# Editing a minibinder against Myxococcus Cmr5

The target is the type III-B CRISPR module-associated protein Cmr5, from Myxococcus.

Target sequence: MKPQQKLTRDQSRAAFAYRCVDNVSKELQDDYRIRVNSLGSAVLRDGLAAALVFLHRDSTDKAAKLLLDQLSDSKELGLGSGGKVSLIPDVFVLEPSEYMRVTREVLALAVWLRRAVSATFVLEKKKGNADVANAP

Starting binder: SSLSREARWEKIEELWEKLKKPLKKFLKKVDKAKAKGEDEGEIATKYDKAASELIAENGALFRELNRLILA

This is the structural model for those sequences.
């Protein structure tokens, strides 16, 4: 993969989001959708650090773990560069300007992840109210 | 907001600076848990507890920081 033209940030987010969603097993799709849908609102309500801590709280939540691992792979977030273990310690050592940037980037990625889930997880498209309620 | 952009940025830096010592303690706990050969489930439980306590003890700072960032 070697593009000669520069992708916009939105194009990069979209490509990343669709890759993430394509890797979600059928068994996890419903839970993953819930975690993706909750991520943006949790960051807006409680802040980035708290949102990530709460997403990580249940070690048996395979969908939450997958989402956290995928966010750790994002080059745009720039987290996990020194560690493969957890997004959360990398967030806590950011300088203030980077914490602000990462907060906004996670919110932007959450939008694209929600869109990719909607386009890829076909089974729930006929429930008319859910998509409107989650995507203002 | 009631603050100028410069005053808001200064407050953001001040709040983040206050969080550095608690964050250092959290990271030391995480590093110790990883260095032990404990079961993955036990490590995850200790991590979750330490992270939850950090947020609970410093939640007001994190919430105010978020308000300033997103305003």
């Amino acid at each position: 993969m070697k593009p000669q033209q520069k992708l916009t940030r939105d194009q990069s987010r979209a490509a990343f989001a669709y890759r993430c969603v394509d890797n979600v097993s059928k068994e996890l799709q419903d839970d993953y959708r819930i975690r993706v849908n909750s991520l943006g609102s949790a960051v807006l309500r409680d802040g980035l650090a708290a949102a990530l801590v709460f997403l990580h709280r249940d070690s048996t939540d395979k969908a939450a773990k997958l989402l956290l691992d995928q966010l750790s792979d994002s080059k745009e977030l720039g987290l996990g560069s020194g560690g493969k273990v957890s997004l959360i310690p990398d967030v806590f050592v950011l300088e203030p300007s980077e914490y602000m940037r990462v907060t906004r980037e996670v919110l932007a990625l959450a939008v694209w992840l929600r869109r990719a889930v909607s386009a890829t997880f076909v089974l729930e498209k006929k429930k008319g109210n859910a998509d409107v309620a989650n995507a203002p | 907001s009631s603050l100028s952009r410069e005053a808001r940025w200064e407050k953001i830096e001040e709040l983040w600076e206050k969080l550095k010592k608690p964050l250092k303690k959290f990271l030391k706990k995480v590093d110790k848990a990883k260095a032990k050969g404990e079961d993955e489930g036990e490590i995850a439980t200790k991590y979750d507890k330490a992270a939850s306590e950090l947020i609970a003890e410093n939640g007001a700072l994190f919430r105010e920081l978020n308000r300033l960032i997103l305003a």

Nothing here was measured, and all structures and effects on binding are a model's predictions.

## R63G+N66D

What happens when R63G+N66D alters the binder's second helix?

The modelled interaction gets much weaker. Asn66 had hydrogen-bonded to the backbone of target Val43 and Leu44, while Arg63 only grazed Arg45 and Asp46. The mutant cannot be placed reliably, so its contacts are unknown. Aspartate lacks asparagine's donor group and brings a negative charge near target Asp46, and glycine may loosen the helix.

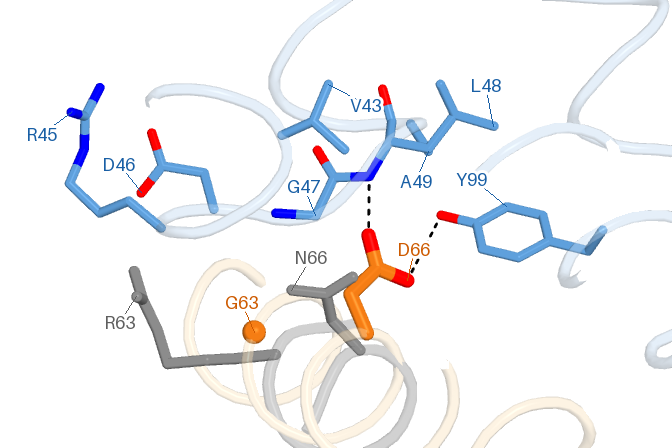
N66D and R63G near target Val43, Arg45, Asp46 and Gly47, with old side chains gray, new ones orange and target residues blue. Only one of the repeated predictions is pictured each time, with dashes for its possible hydrogen bonds; the discussion ignores those that don't recur across predictions.

## W9Q+A51T+F62L+I69L

How does W9Q+A51T+F62L+I69L, spanning both helices, fare?

It is expected to hurt badly. Trp9 and Ile69 had shared target Met100, Ala51 met Val53, and Phe62 lay against Ala49 and Phe92. No dependable complex emerges. Removing two aromatic side chains may strip away too much nonpolar surface, though no single edit can be blamed.

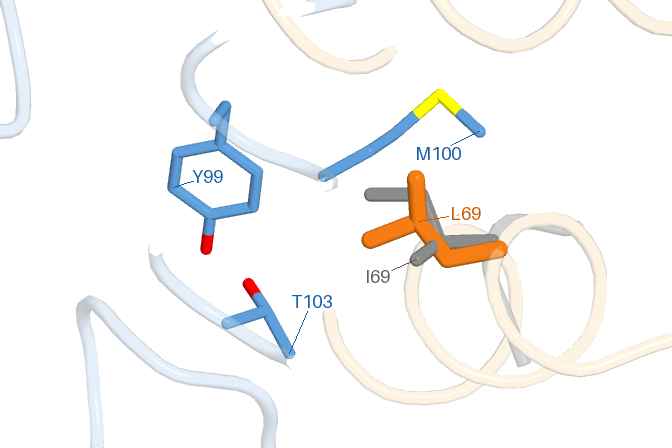
I69L beside target Tyr99, Met100 and Thr103.

## I55V+L70K

What does I55V+L70K do in the second helix?

This mutant is expected to be a far weaker binder. Ile55 had rested on target Ala50 and Val53, and Leu70 lay at the edge of Leu44 and Leu107. The new arrangement is uncertain, but valine may fall short of its partners, and lysine would put a charge near those leucines and target Arg104.

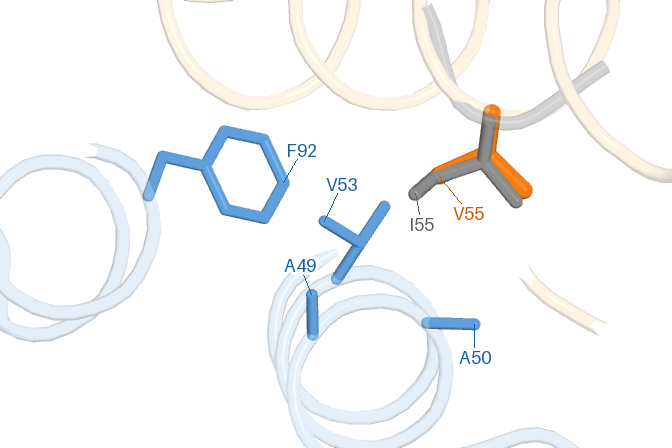
I55V beside target Ala49, Ala50, Val53 and Phe92.

## E13R+I55L+I69V

What follows from E13R in the first helix with I55L+I69V in the second?

The modelled interaction gets much stronger, and all three edits enter the running best. Arg13 settles against target Pro96, which glutamate scarcely reached. Leu55 keeps Ala50 and Val53 and adds Phe54, while Val69 keeps Tyr99 and Met100 and adds Thr103. Binder Ile12 and Lys20 also gain contacts, although a few are lost elsewhere. A better nonpolar fit is a plausible cause, but the credit cannot be divided.

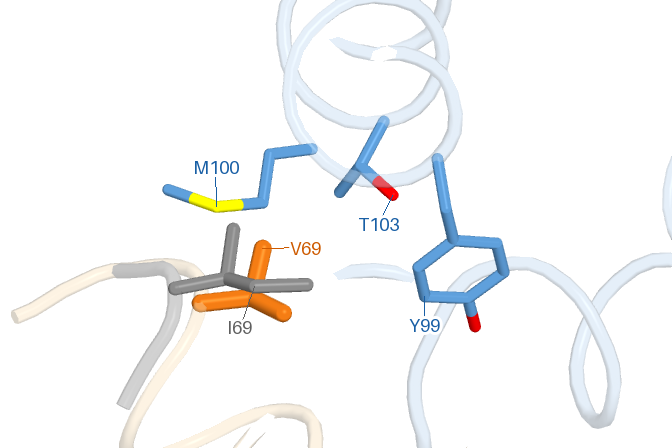
I69V beside target Tyr99, Met100 and Thr103.

## W9M+T45L

How does the binder respond to W9M+T45L, one edit in each helix?

The pair is expected to help greatly and is carried forward. In the running best, Trp9 only skimmed the target, whereas flexible Met9 nestles against Ser97 and Met100. Binder Lys20 gains a hydrogen bond to the backbone of target Phe92. Position 45 makes no lasting target contact with either side chain, so contacts cannot explain any part it plays.

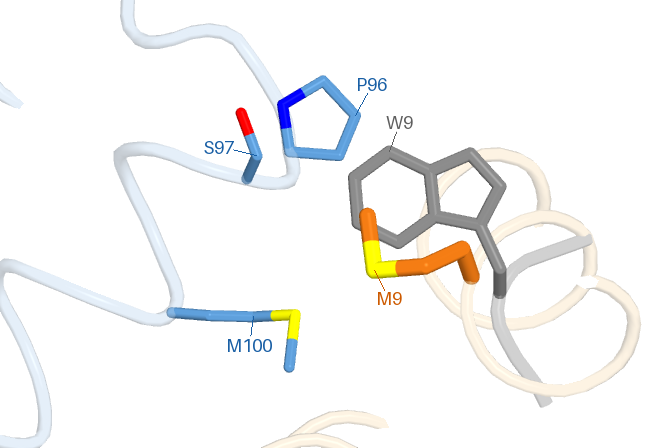
W9M beside target Pro96, Ser97 and Met100.

## R8I+R63F+A71D

What is the effect of R8I+R63F+A71D, spread from the first helix to the tail?

It is predicted to be very harmful. Binder Arg8 sat near the like charge of target Arg104, Ala71 brushed that same residue, and Arg63 had by now formed a salt bridge with Asp46. The mutant has no trustworthy placement. Losing the bridge may outweigh any relief from repulsion.

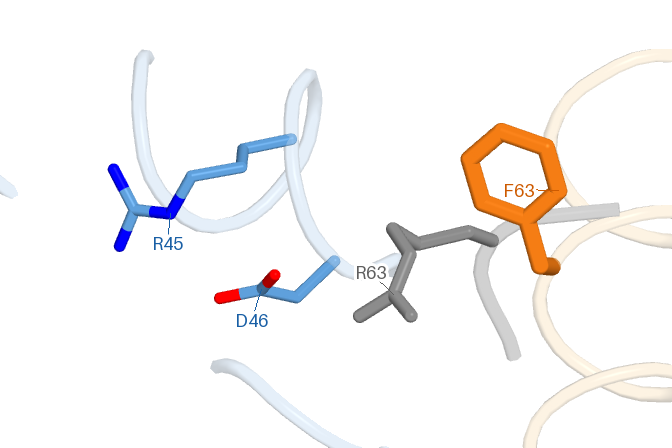
R63F beside target Arg45 and Asp46.

## K24R+L70I

What do the conservative swaps K24R+L70I, in the first and second helices, bring?

The modelled interaction weakens sharply. Lys24 had leaned on target Phe92 and Leu70 on Leu44 and Leu107, but both replacements make only glancing contact. The hydrogen bond from binder Lys20 also disappears. Shape seems to matter even with charge and hydrophobicity preserved: isoleucine branches nearer the backbone than leucine does.

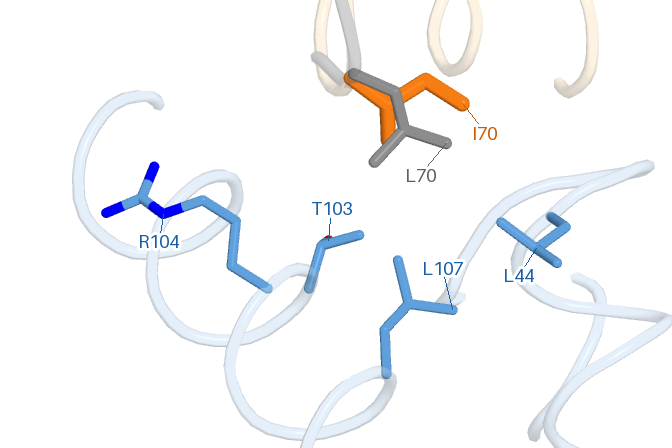
L70I beside target Leu44, Thr103, Arg104 and Leu107.

## L27Y+R63S

How does L27Y in the first helix combine with R63S in the second?

A much weaker binder is expected. Leu27 had touched target Pro89 and Phe92. Tyrosine hydrogen-bonds to the Pro89 backbone and reaches Val93, but leaves Phe92, as does binder Lys20. Ser63 gives up the salt bridge to Asp46. The new hydrogen bond apparently cannot repay these losses.

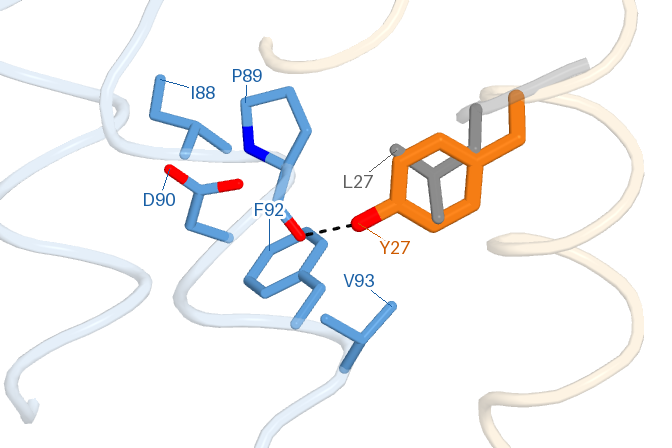
L27Y near target Pro89, Phe92 and Val93, with the old binder laid onto the new pose.

## R8K+R13Y+N66G

What comes of R8K+R13Y in the first helix with N66G in the second?

The combination is expected to hurt severely, and the model cannot settle on a complex. Lys8 preserves the positive charge that lay near target Arg104, and Tyr13 replaces a contact with Pro96. Gly66 is a likely culprit, since it has no side chain to reproduce asparagine's bonds to the Val43 and Leu44 backbone.

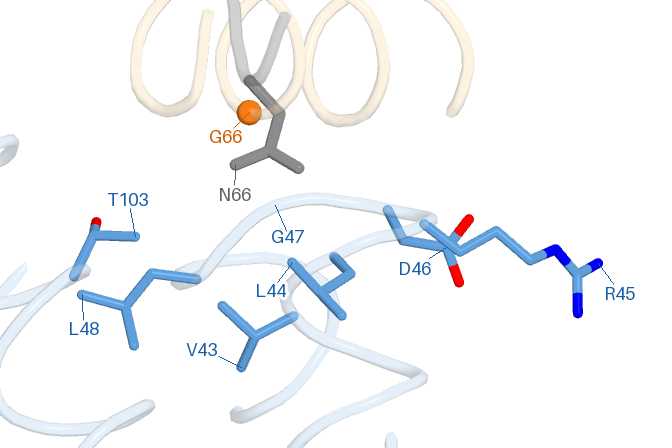
N66G beside target Val43, Leu44, Asp46 and Gly47.

## D48S+F62Y

What does D48S+F62Y change along the second helix?

The modelled interaction becomes far weaker. Ser48 trades a salt bridge with target Arg57 for hydrogen bonds to His56. Phe62 had lain on Ala49 and Ala50, and tyrosine adds hydrogen bonds to the backbone there and at Asp46 and Gly47. Yet the binder moves, and its Ile12, Trp16 and Lys20 lose contacts. Accommodating the hydroxyl may pull the first helix out of place.

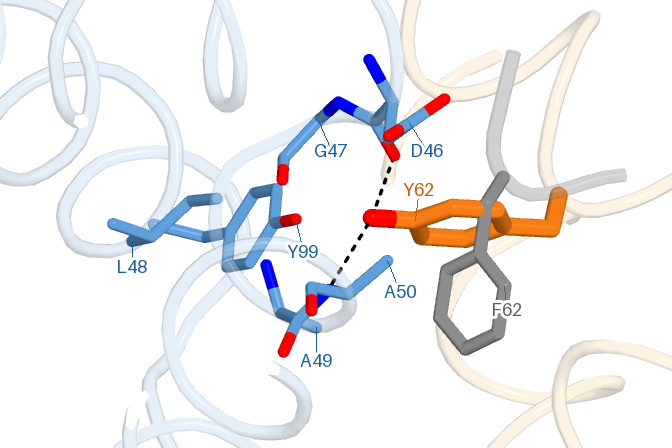
F62Y beside target Asp46, Gly47, Ala49 and Ala50.

## K24A+D48A+V69M

How does K24A+D48A+V69M, touching both helices, compare with the running best?

It is predicted to be highly harmful. Ala24 loses target Phe92, and Ala48 touches His56 instead of pairing with Arg57. Met69 reaches Pro96 but abandons Thr103 and the backbone hydrogen bond to Arg104. The binder repositions and its Trp16 loses contacts, perhaps because methionine is too long for valine's niche.

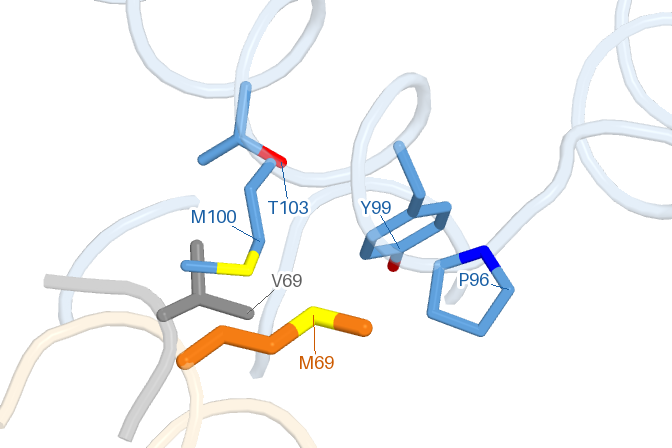
V69M beside target Pro96, Tyr99, Met100 and Thr103.

## L23V+L27K+R63E+V69G

What happens with L23V+L27K in the first helix and R63E+V69G in the second?

This is expected to be a far weaker binder, with no credible docked structure. Both leucines had covered target Phe92, and Val69 had met Tyr99, Met100 and Thr103. Shrinking or charging these side chains probably erodes the nonpolar fit, while Glu63 could repel Asp46, arginine's former partner.

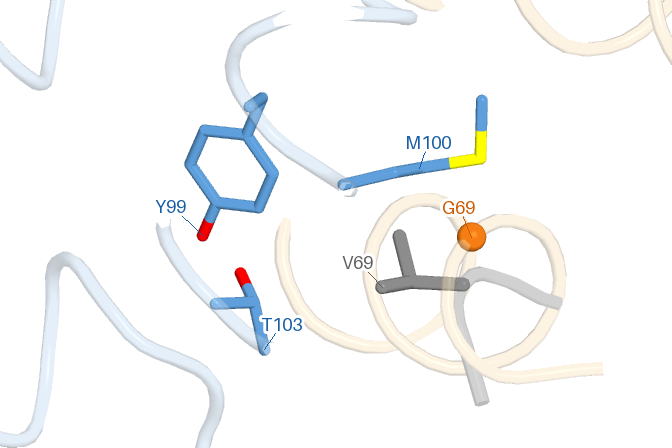
V69G beside target Tyr99, Met100 and Thr103.

## R13Y+Y47Q

Where does R13Y+Y47Q, one edit per helix, leave the binder?

The pair is predicted to be harmless but no real gain, so the running best stands. Tyr13 touches target Pro96 as arginine did. Tyr47 had bonded to the Val53 backbone and lain against His56 and Arg57, whereas Gln47 hydrogen-bonds to His56 and touches Ser59. Both positions seem tolerant, which casts further suspicion on N66G in the earlier mutant containing R13Y.

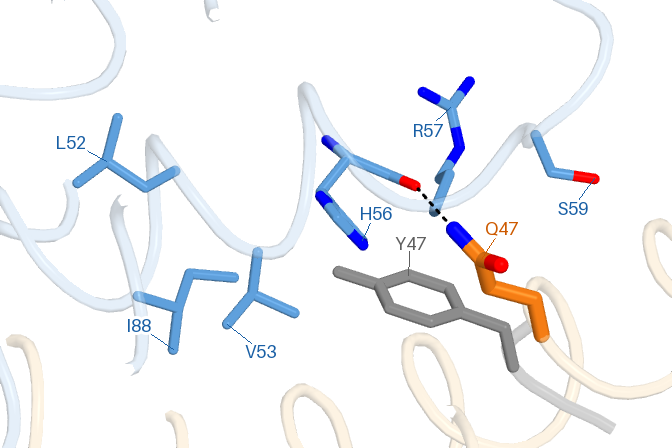
Y47Q beside target Val53, His56, Arg57 and Ser59.

## W16Q+L27F+L55D

What results from W16Q+L27F in the first helix with L55D in the second?

The modelled interaction gets weaker. Trp16 had spread across target Ala49, Val91, Phe92, Pro96 and Tyr99. Glutamine retains only Phe92 and the hydrogen bond to the Leu94 backbone. Phe27 exchanges Phe92 for Ile88, and Asp55 keeps Phe54 but loses Ala50 and Val53. Polar side chains probably cover these greasy surfaces poorly.

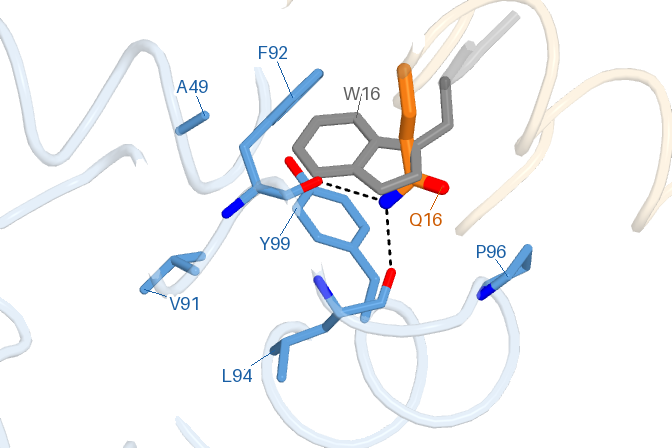
W16Q beside target Ala49, Phe92, Leu94, Pro96 and Tyr99.

## M9Q+W16F+N66Y

What do M9Q+W16F in the first helix and N66Y in the second do together?

They are expected to hurt considerably. Gln9 loses target Met100. Phe16 keeps Phe92 and Tyr99 but lacks the ring NH that lets tryptophan bond to the Leu94 backbone. Tyr66 extends to Thr103 and Leu107 while giving up the hydrogen bonds to Val43 and Leu44. Extra bulk, and a new salt bridge from binder Arg13 to target Glu95, appear not to compensate.

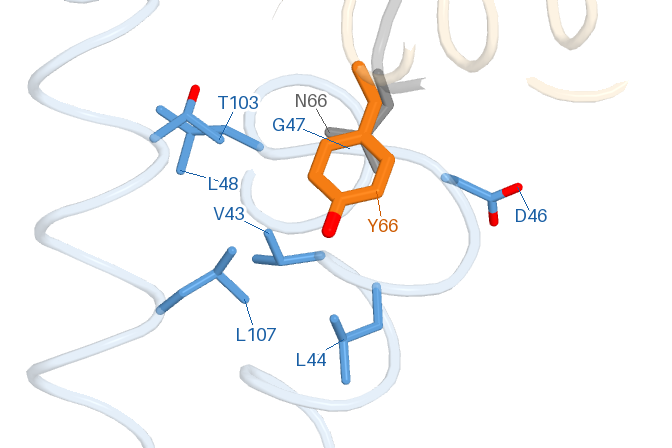
N66Y beside target Val43, Leu44, Gly47, Thr103 and Leu107.

## F26D+L27F+L54M

How does F26D+L27F in the first helix fare alongside L54M in the second?

The mutant is expected to bind much more weakly. Phe26 had covered target Val53 and Ile88, but aspartate makes no sustained contact. Phe27 keeps Pro89 and Phe92, and Met54 moves from Val53 to Phe92. The whole binder sits differently, plausibly because a small charged residue cannot fill the ring's place.

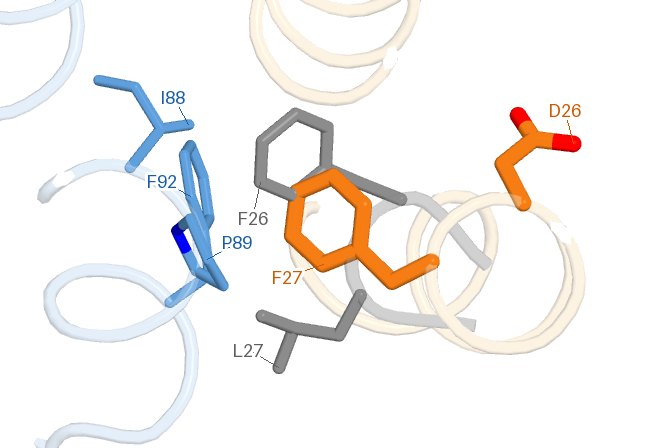
L27F and F26D near target Ile88, Pro89 and Phe92, with the old binder laid onto the new pose.

## M9F+F26Y+Y47E+D48N

What follows from M9F+F26Y in the first helix and Y47E+D48N in the second?

The set is predicted to be helpful and becomes the running best. Phe9 adds target Pro96 to methionine's contacts. Tyr26 keeps Val53, exchanges Ile88 for Phe92 and hydrogen-bonds to His56. Glu47 leaves tyrosine's partners to bond with Ser59, and position 48 replaces its Arg57 salt bridge with a backbone-to-backbone hydrogen bond. That bridge therefore looks dispensable here, though no edit's share is isolated.

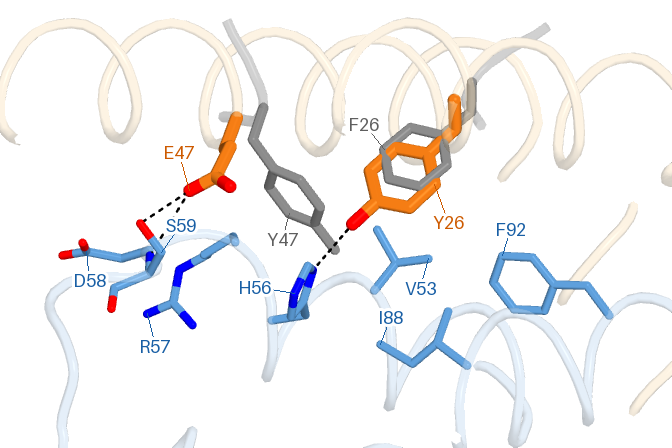
Y47E and F26Y near target Val53, His56, Arg57, Ser59 and Phe92.

## W16Y+Y26R+L27F+F62Y

What is the effect of W16Y+Y26R+L27F in the first helix with F62Y in the second?

The modelled interaction gets far weaker, and the binder's position is unresolved. Trp16, Tyr26 and Leu27 all met target Phe92, while Phe62 covered Ala49 and Ala50. Reshaping so much of this nonpolar patch probably spoils the fit, although the individual effects are unknown.

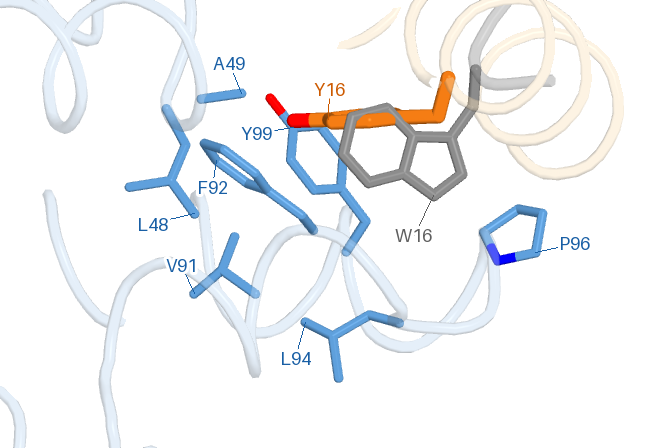
W16Y near target Ala49, Phe92, Leu94 and Tyr99, with the mutant laid onto the earlier design's pose.

## What the predictions favor

The best design carries W9F+E13R+F26Y+T45L+Y47E+D48N+I55L+I69V. It is expected to be a much stronger binder than the start, and its interface is modelled with confidence.

Final binder: SSLSREARFEKIRELWEKLKKPLKKYLKKVDKAKAKGEDEGEIALKENKAASELLAENGALFRELNRLVLA

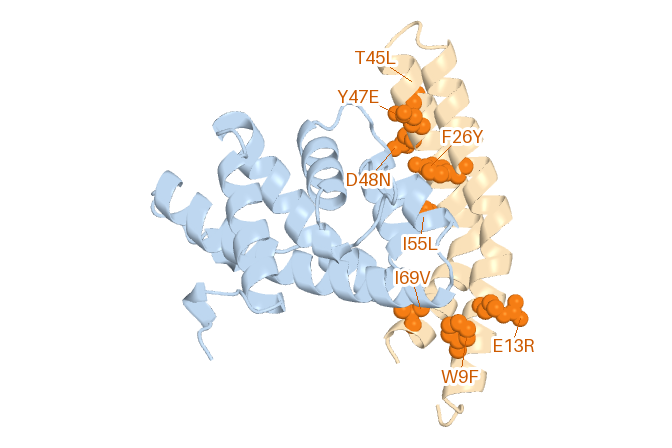
The whole final complex, with the target pale blue, the binder pale orange and side chains that differ from the start as orange spheres.

The predictions favor broad nonpolar coverage, inferred throughout from edits made in combination. In the binder's first helix, that means Trp16 spanning target Phe92, Pro96 and Tyr99, leucines at 23 and 27 against Phe92, an aromatic ring at 26 over Val53, and phenylalanine or methionine at 9 against Met100. In the second, it means Leu55 on target Ala50, Val53 and Phe54, Phe62 on Ala49, compact Val69 by Tyr99 and Thr103, and Leu70 on Leu44.

The favored polar contacts largely reach the target's backbone: binder Asn66 to Val43 and Leu44, Trp16 to Leu94, and Lys20 to Phe92. Positions 47 and 48 accept polar side chains facing the target's loop around Ser59. Arg63 seems worth keeping, since every mutant replacing it fares much worse, although its salt bridge is not among the final contacts.

The predictions argue against replacing Trp16 or Asn66, putting charges on the nonpolar patches, and adding hydrogen bonds at the cost of the surrounding fit.